# Editing a minibinder against a DUF4422 protein

The target is a bacterial DUF4422 domain-containing protein. Its site combines a helix bearing exposed hydrophobic side chains, an arginine-rich loop, and a region lined with histidines and other aromatic residues.

Target sequence: MDIKILIAMHKPYWHPDDPVYMPIHVGKKGKASIGLPGDDTGDNISDRNPAYCELTGVYWAWKNLKADYVGLVHYRRYFTHKGFFLRSILEKRKDILTGKDWEKILSSHPIVVADKRKYRIETNEAHYLHAHPREQLDVALNVIRKKYPEYEKGWNILMNRTWAHMFNMFVMRKDYFDEWCAWWFSVMFEVEKQVDLSEYPKPEQRWFIDELLLDVWLETKGYPYYECNVDYFEKQNWLKKGWSFIGRKLGSK

The starting minibinder, 88 residues long: MSREELEAILAFLFFFLAEGLISIYMDDEKNLKVALDEERLTGELKEEVEEAMEKLRKVADTPEKRKKFIVRAYYVEHGKEDYLDDFD

Co-folded model of the target and the binder:
């Protein structure tokens, strides 16, 4: 079982040593080396990284990588074994899934995604529109209606529910990965033709709609998937500062 | 409110937001609200989250400030923390 899980990197940072993980410098075109292979070889969109972010690494893998399973994670977010919510206070790098863990999971589950993230009150559409201009959402839906009308049911299911599979994190058997990428990039390239990001403030000069499309694809296809725990490996800084809020209050009493 | 106190409140809220233990949204009157994972977030921590939100509402006293915070919260929820520096 040949498993390659991309780690999207844009700066030097720790990463696991297990051979299933493949650190890749996303958006490397025209940038100084950080000592890692880049997404700037072969058929690539590396120079579109300011708008596409980690998708430039995914595109590179889709066009150039040979593997039985392909995945995407981030240099600070990994699939991990499940644990107590407070145990994550101590960065538990040993809980990151190993090649042996992946072989076991993937033998029964050819599609792996992150655990549900719940907004609780807001639908995905409402939550998105509170944070972002509507144009990308409207254009993506129009692309779906015109080119992929069979996906509109999955779009409506995703947009009307109050949870999603976030982070653009997944591990998939190669045939599912190829199908996902073919659709994902077909939609996103059409959105790029119709949306001029230069008309927006700099913080909004990137794609946001791409992250919602995994769930549209999953709901449309009805493929079974395994929901896997995800952990964030820099929360100590927030915890230290946030614990001072609690500590000051308790000390004041 | 001091700058250090505000930073501690934001870090506190961002920790729970990144853990998926809270969600922050705007109600129909454009006020900042919090929804909690009631099974995992109880007792004194729940009360601390509500207090931090109340202090945040006092600082975010215009629609523009509330929108700016909601966009930052979206970034934290979606693993886009690296882009927070784009907000001034």
């Amino acid at each position: 079982m040949d498993i390659k899980i991309l780690i999207a990197m844009h700066k030097p940072y720790w990463h696991p040593d297990d051979p299933v993980y493949m650190p890749i410098h996303v958006g490397k075109k025209g940038k100084a080396s950080i000592g890692l292979p880049g997404d700037d070889t072969g058929d690539n969109i590396s120079d579109r990284n300011p708008a596409y972010c980690e998708l430039t690494g995914v595109y590179w893998a889709w066009k150039n990588l040979k593997a039985d399973y392909v995945g995407l994670v981030h240099y600070r977010r990994y699939f991990t074994h499940k644990g107590f919510f407070l145990r994550s206070i101590l960065e538990k790098r040993k809980d990151i899934l190993t090649g042996k863990d992946w072989e076991k999971i993937l033998s029964s589950h050819p599609i792996v995604v992150a655990d549900k993230r719940k907004y609780r009150i807001e639908t995905n559409e409402a939550h998105y529109l509170h944070a972002h201009p509507r144009e990308q959402l409207d254009v993506a839906l129009n692309v779906i209606r015109k080119k992929y009308p069979e996906y509109e049911k999955g779009w409506n299911i995703l947009m009307n529910r109050t949870w999603a599979h976030m982070f653009n994190m997944f591990v998939m058997r190669k045939d599912y990965f190829d199908e996902w990428c073919a659709w994902w990039f077909s939609v996103m390239f059409e959105v790029e033709k119709q949306v001029d990001l230069s008309e927006y403030p700099k913080p909004e000069q990137r794609w946001f709609i791409d992250e919602l499309l995994l769930d549209v694809w999953l709901e449309t296809k009805g493929y079974p998937y395994y929901e896997c725990n995800v952990d964030y490996f820099e929360k100590q800084n927030w915890l230290k500062k946030g614990w001072s809020f609690i500590g000051r209050k308790l000390g004041s009493k | 409110m001091s700058r250090e106190e505000l930073e501690a409140i934001l870090a506190f809220l961002f920790f729970f937001l990144a853990e998926g233990l809270i969600s922050i949204y705007m109600d129909d009157e454009k006020n900042l609200k919090v929804a909690l994972d009631e099974e995992r977030l109880t007792g004194e921590l729940k009360e601390e989250v509500e207090e931090a939100m109340e202090k945040l509402r006092k600082v975010a006293d215009t629609p523009e400030k509330r929108k700016k915070f909601i966009v930052r919260a979206y970034y934290v929820e979606h693993g886009k923390e690296d882009y927070l520096d784009d907000f001034d």

All structures and binding outcomes here come from computation, not experiment. Each step edits the template, meaning the best design so far, and is compared with it.

## Step 1: Y83R

Y83R leaves predicted affinity about the same and is not kept. In binder helix 4, arginine lies against target Cys53 and Arg206 as tyrosine does. The ring appears dispensable, even though its replacement brings two positive charges together.

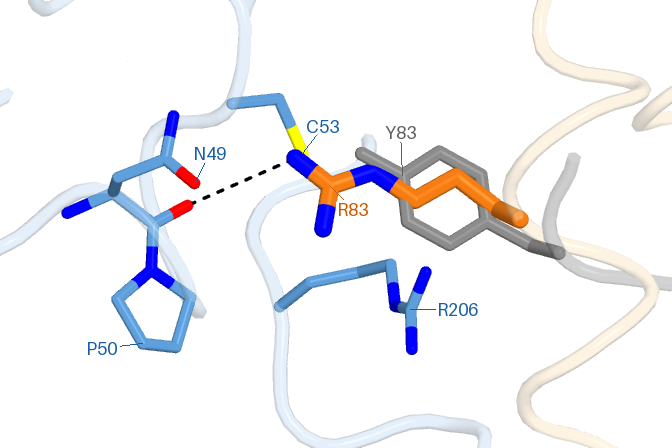
Y83R beside target Cys53 and Arg206, with the old side chain gray, the new one orange and target residues blue. Each close-up shows one of several predicted models, with close polar atoms joined by dashes; the text counts only contacts that most of the models share.

## Step 2: A35Q and E48K

A35Q with E48K underperforms in silico, so the template stays. In binder helix 2, reversing the charge at position 48 removes a salt bridge to target Lys249, a plausible cost. Position 35 in strand 2 also trades target Arg120 for Ile121, so the blame cannot be assigned.

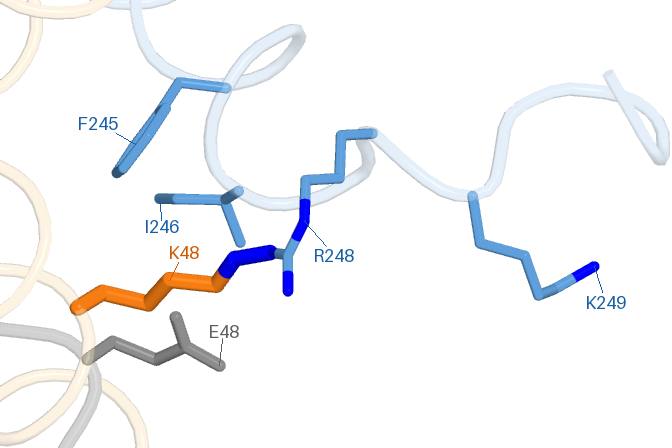
E48K near target Phe245, Ile246 and Lys249.

## Step 3: R40K and V76I

With R40K and V76I, predicted affinity is higher, and both enter the template. Binder loop residue 40 only grazes target Phe85 before and after. Position 76 in helix 3 stays against target Trp238, where isoleucine's extra carbon may improve the fit. Binder Glu77 also gains a salt bridge to target Arg117, but neither edit is tested alone.

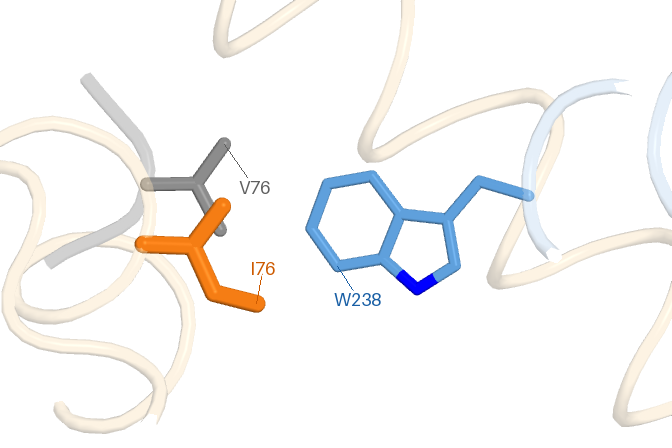
V76I beside target Trp238.

## Step 4: L36Y and E81Y

The L36Y and E81Y variant is inferior by the score and is dropped. Binder residue 36 keeps its backbone hydrogen bond to target Arg120. In helix 4, Glu81 forms a salt bridge with target Arg76; tyrosine gives this up to contact target Arg77, Tyr232 and Trp238. The charge may be worth more than the added bulk.

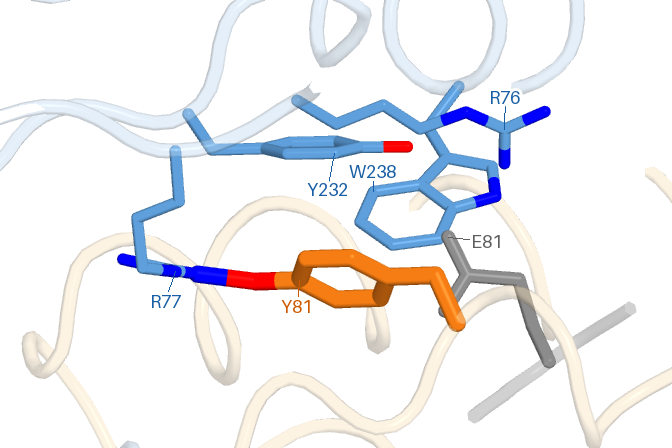
E81Y among target Arg76, Arg77, Tyr232 and Trp238.

## Step 5: E77W

E77W alone lowers predicted affinity and is not kept. Glu77 in binder helix 3 pairs with target Arg117 and hydrogen-bonds to target His127. Tryptophan touches more of the target, including Tyr119 and Met166, but loses both interactions. Broader contact seems a poor substitute for matched polar partners here.

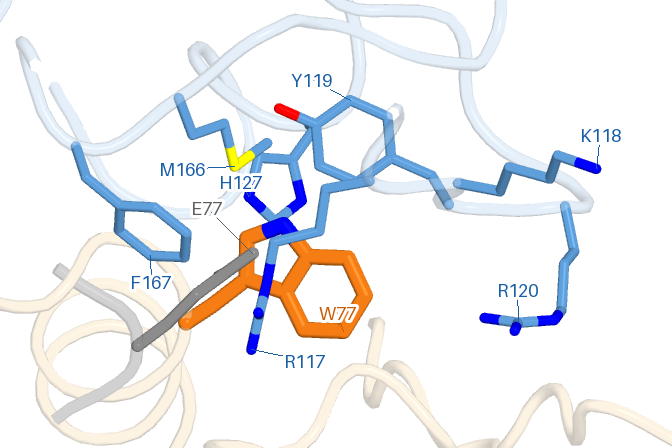
E77W among target Arg117, Tyr119, His127 and Met166.

## Step 6: E5P, I22A and I70L

Together, E5P, I22A and I70L underperform in silico and are discarded. In binder helix 3, Ile70 covers target His130 and Ala131, whereas leucine meets only His130. Binder position 5 stays peripheral, and Ala22 gains a backbone hydrogen bond to target Arg117. Lost coverage could be responsible, as could a proline straining helix 1.

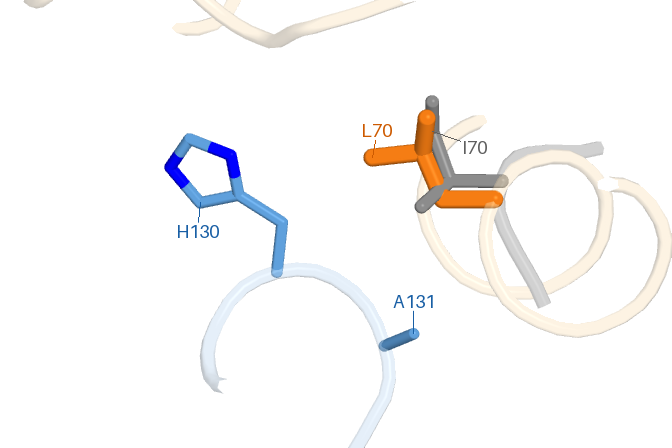
I70L beside target His130 and Ala131.

## Step 7: A52S, Y74F and E81L

After A52S, Y74F and E81L, predicted affinity is far lower, and the template stands. Binder Ser52 loses alanine's contact with target Phe245, and binder Leu81 cannot form the salt bridge to target Arg76. Position 74 keeps its neighbours but sheds its hydroxyl. Any of these losses may contribute.

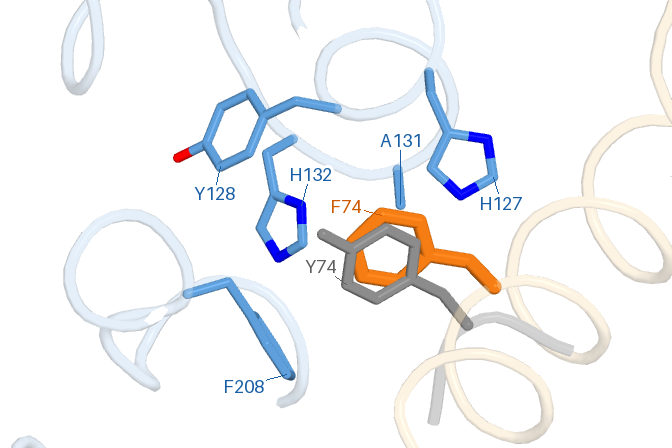
Y74F among target His127, Ala131, His132 and Phe208.

## Step 8: A8I, G20Q and V71L

Combining A8I, G20Q and V71L is inferior by the score, so none is kept. The binder shifts on the target: Ile8 in helix 1 meets target Trp238, and position 71 moves from target Ala131 to Glu204. Binder loop residue 20 loses its backbone hydrogen bond to target Arg120. The larger side chains may not fit the earlier arrangement.

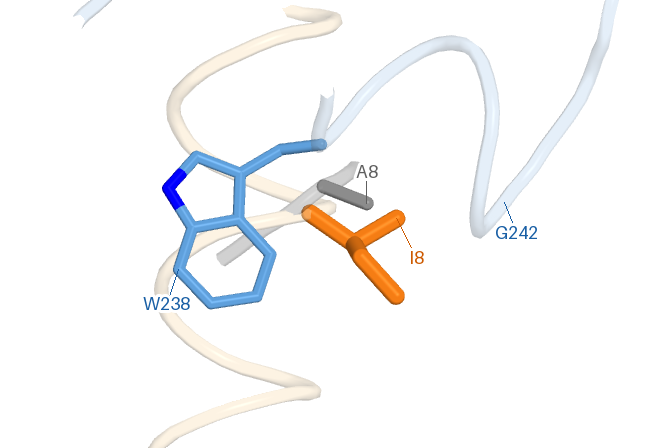
A8I near target Trp238 and Gly242, with the old binder overlaid on the new pose.

## Step 9: I70F

I70F outperforms the template in silico and is carried forward. Phenylalanine retains target His130 and Ala131 and also reaches His127. As the only edit, it earns the credit: a flat ring probably spans these histidines better than isoleucine or leucine can.

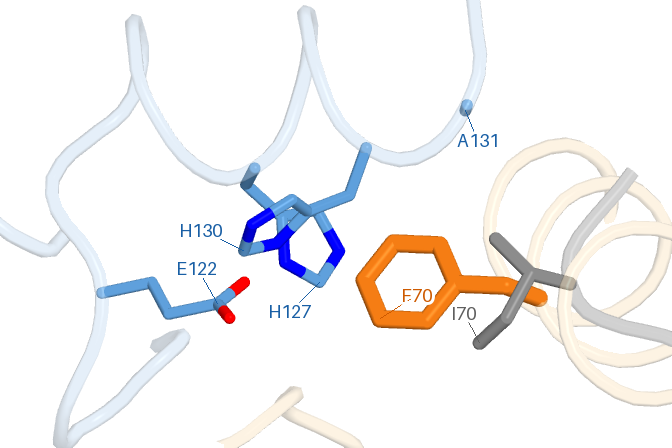
I70F beside target His127, His130 and Ala131.

## Step 10: I9Y, Y74I and Y83R

I9Y, Y74I and Y83R give much lower predicted affinity and are dropped. Binder Tyr74 nestles among target His127, Tyr128, Ala131 and His132; isoleucine retains only Ala131. Position 9 still meets target Phe245, and Y83R alone is neutral in step 1, making the missing ring at 74 the leading suspect.

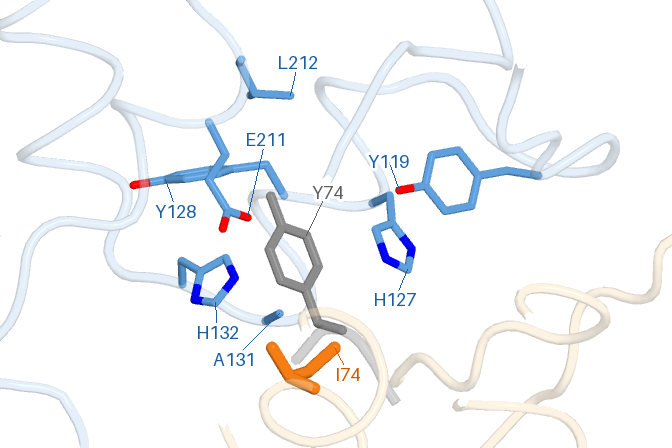
Y74I among target His127, Tyr128, Ala131 and His132.

## Step 11: A11D and F70I

A11D with F70I is inferior by the score, leaving the template unchanged. Asp11 in binder helix 1 adds a salt bridge to target Lys241, while position 70 loses target His127. Undoing step 9 probably costs more than the new charge pair returns.

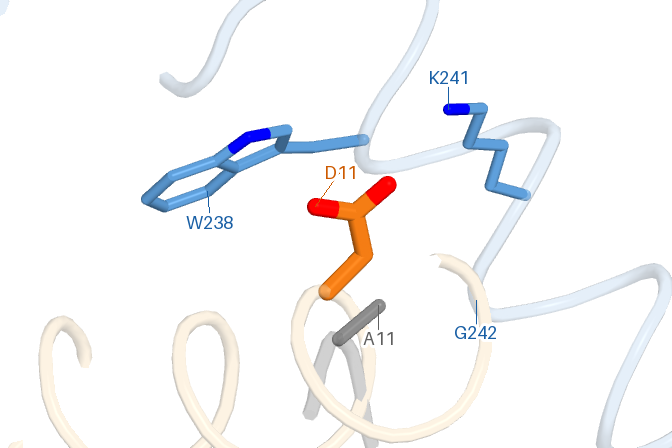
A11D beside target Trp238 and Lys241.

## Step 12: K30Q and Y74I

The pair K30Q and Y74I underperforms by a wide margin in silico and is discarded. Binder residue 30 loses only a faint contact with target His130. Ile74 touches target Ala131 and Phe208 but again abandons His127, Tyr128 and His132, strengthening the case for a ring there.

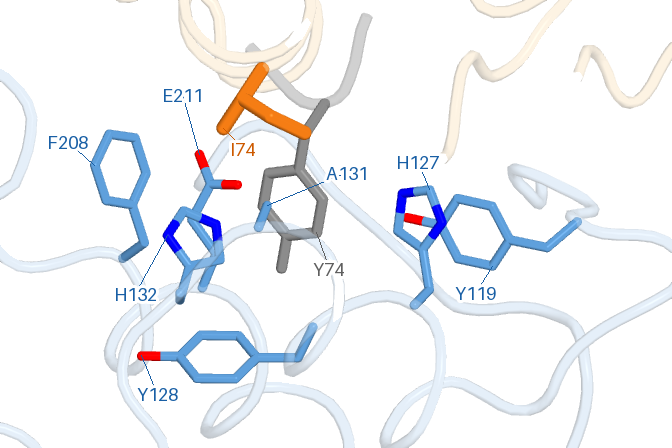
Y74I with target His127, Tyr128, His132 and Phe208.

## Step 13: F15R, E38D and T42S

F15R, E38D and T42S are together superior by the score and join the template. In binder helix 1, Phe15 rests on target Ile89, Lys235 and Leu239; arginine instead forms a salt bridge with target Glu234, despite nearing the positive target Lys92. Binder Glu19 now pairs with that lysine. Loop positions 38 and 42 make no lasting target contact, so the new charge pairs are the likeliest explanation, though F15R is not isolated.

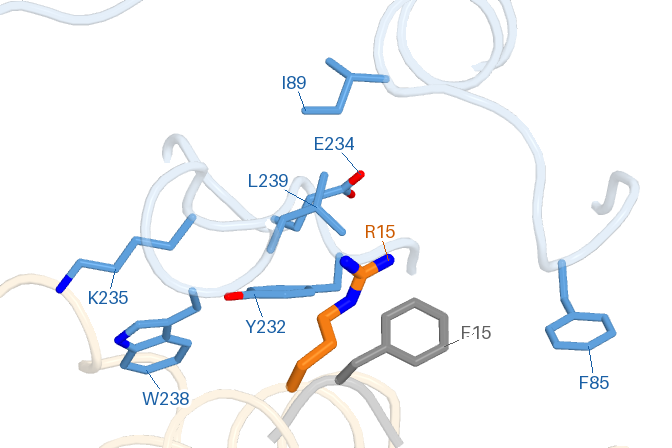
F15R among target Ile89, Glu234, Lys235 and Leu239.

## Step 14: S23N, A35Y and Y75F

With S23N, A35Y and Y75F, predicted affinity is far lower, and none is retained. In binder strand 1, Asn23 loses serine's hydrogen bond to the backbone of target Tyr119. Binder Phe75 lacks the hydroxyl that bonds to target Arg206 and the Pro203 backbone. Position 35 keeps its neighbours, so the lost hydrogen bonds are plausible causes.

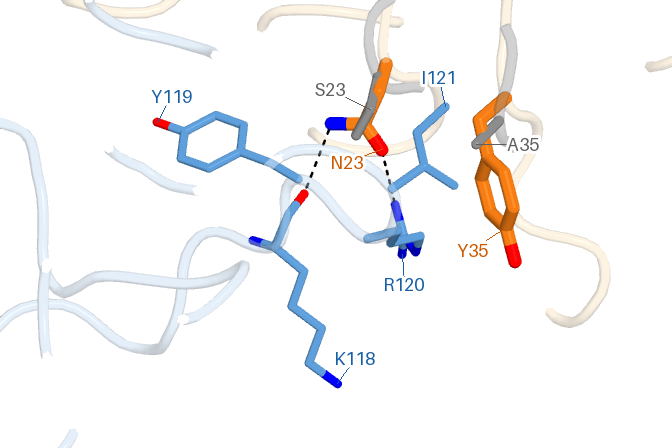
S23N and A35Y along target Lys118, Tyr119, Arg120 and Ile121.

## Step 15: A11D, Y25V and A60L

A11D, Y25V and A60L roughly match the template in silico and are not adopted. The binder repositions, leaving Asp11 only brushing the target and pulling its Ile9 and Phe12 off target Phe245. Binder Val25 keeps target Ile121 and Glu122 and adds Tyr119, while binder Leu60 grazes target Ile246. The contacts do not clearly explain the tie.

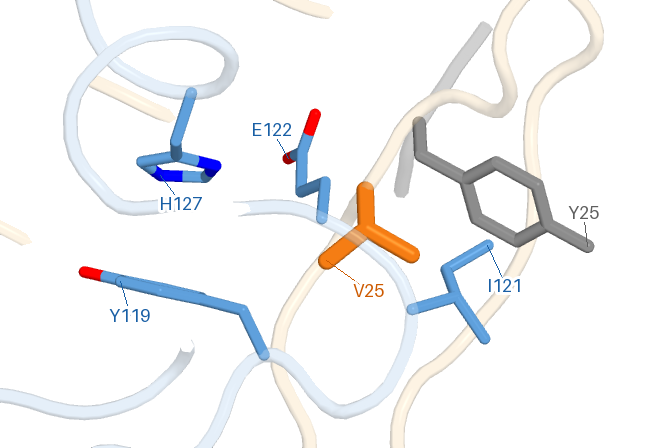
Y25V beside target Tyr119, Ile121 and Glu122.

## The resulting design

The best design comes from step 13 and carries F15R, E38D, R40K, T42S, I70F and V76I. Its predicted affinity is far higher than the starting design's, and its interface is modelled with confidence.

Final sequence: MSREELEAILAFLFRFLAEGLISIYMDDEKNLKVALDDEKLSGELKEEVEEAMEKLRKVADTPEKRKKFFVRAYYIEHGKEDYLDDFD

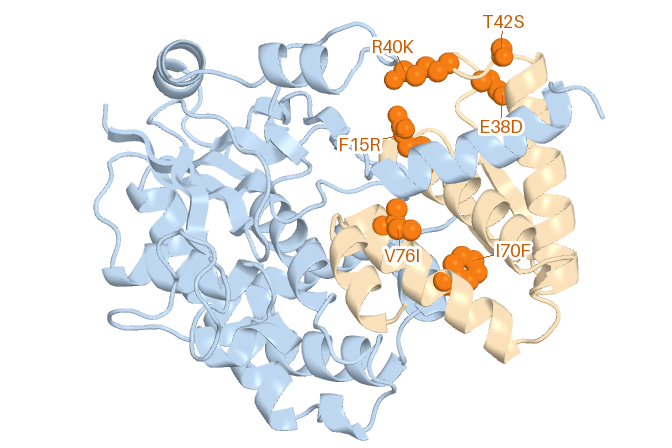
The final complex, with the target pale blue, the binder pale orange and side chains changed from the start as orange spheres.

## What this target wants

The predictions favor aromatic side chains on binder helix 3: phenylalanine at 70 and tyrosine at 74 against the target's histidine-rich patch, and tyrosine at 75 reaching target Pro203 and Arg206. Hydrophobic binder residues 9, 12 and 52 cover target Phe245, while 14 and 76 cover target Trp238, though their individual contributions are untested.

Around these, the predictions favor matched polar groups, most clearly glutamate at binder position 77. Combined edits also suggest serine at 23 against the target loop, glutamate at 81 near target Arg76, and arginine at 15 facing target Glu234.

They disfavor replacing the ring at 74 with isoleucine or the acid at 77 with tryptophan. Less certainly, they argue against removing the charge at 81, placing lysine at 48 near target Lys249, and enlarging positions 8, 20 and 71 together.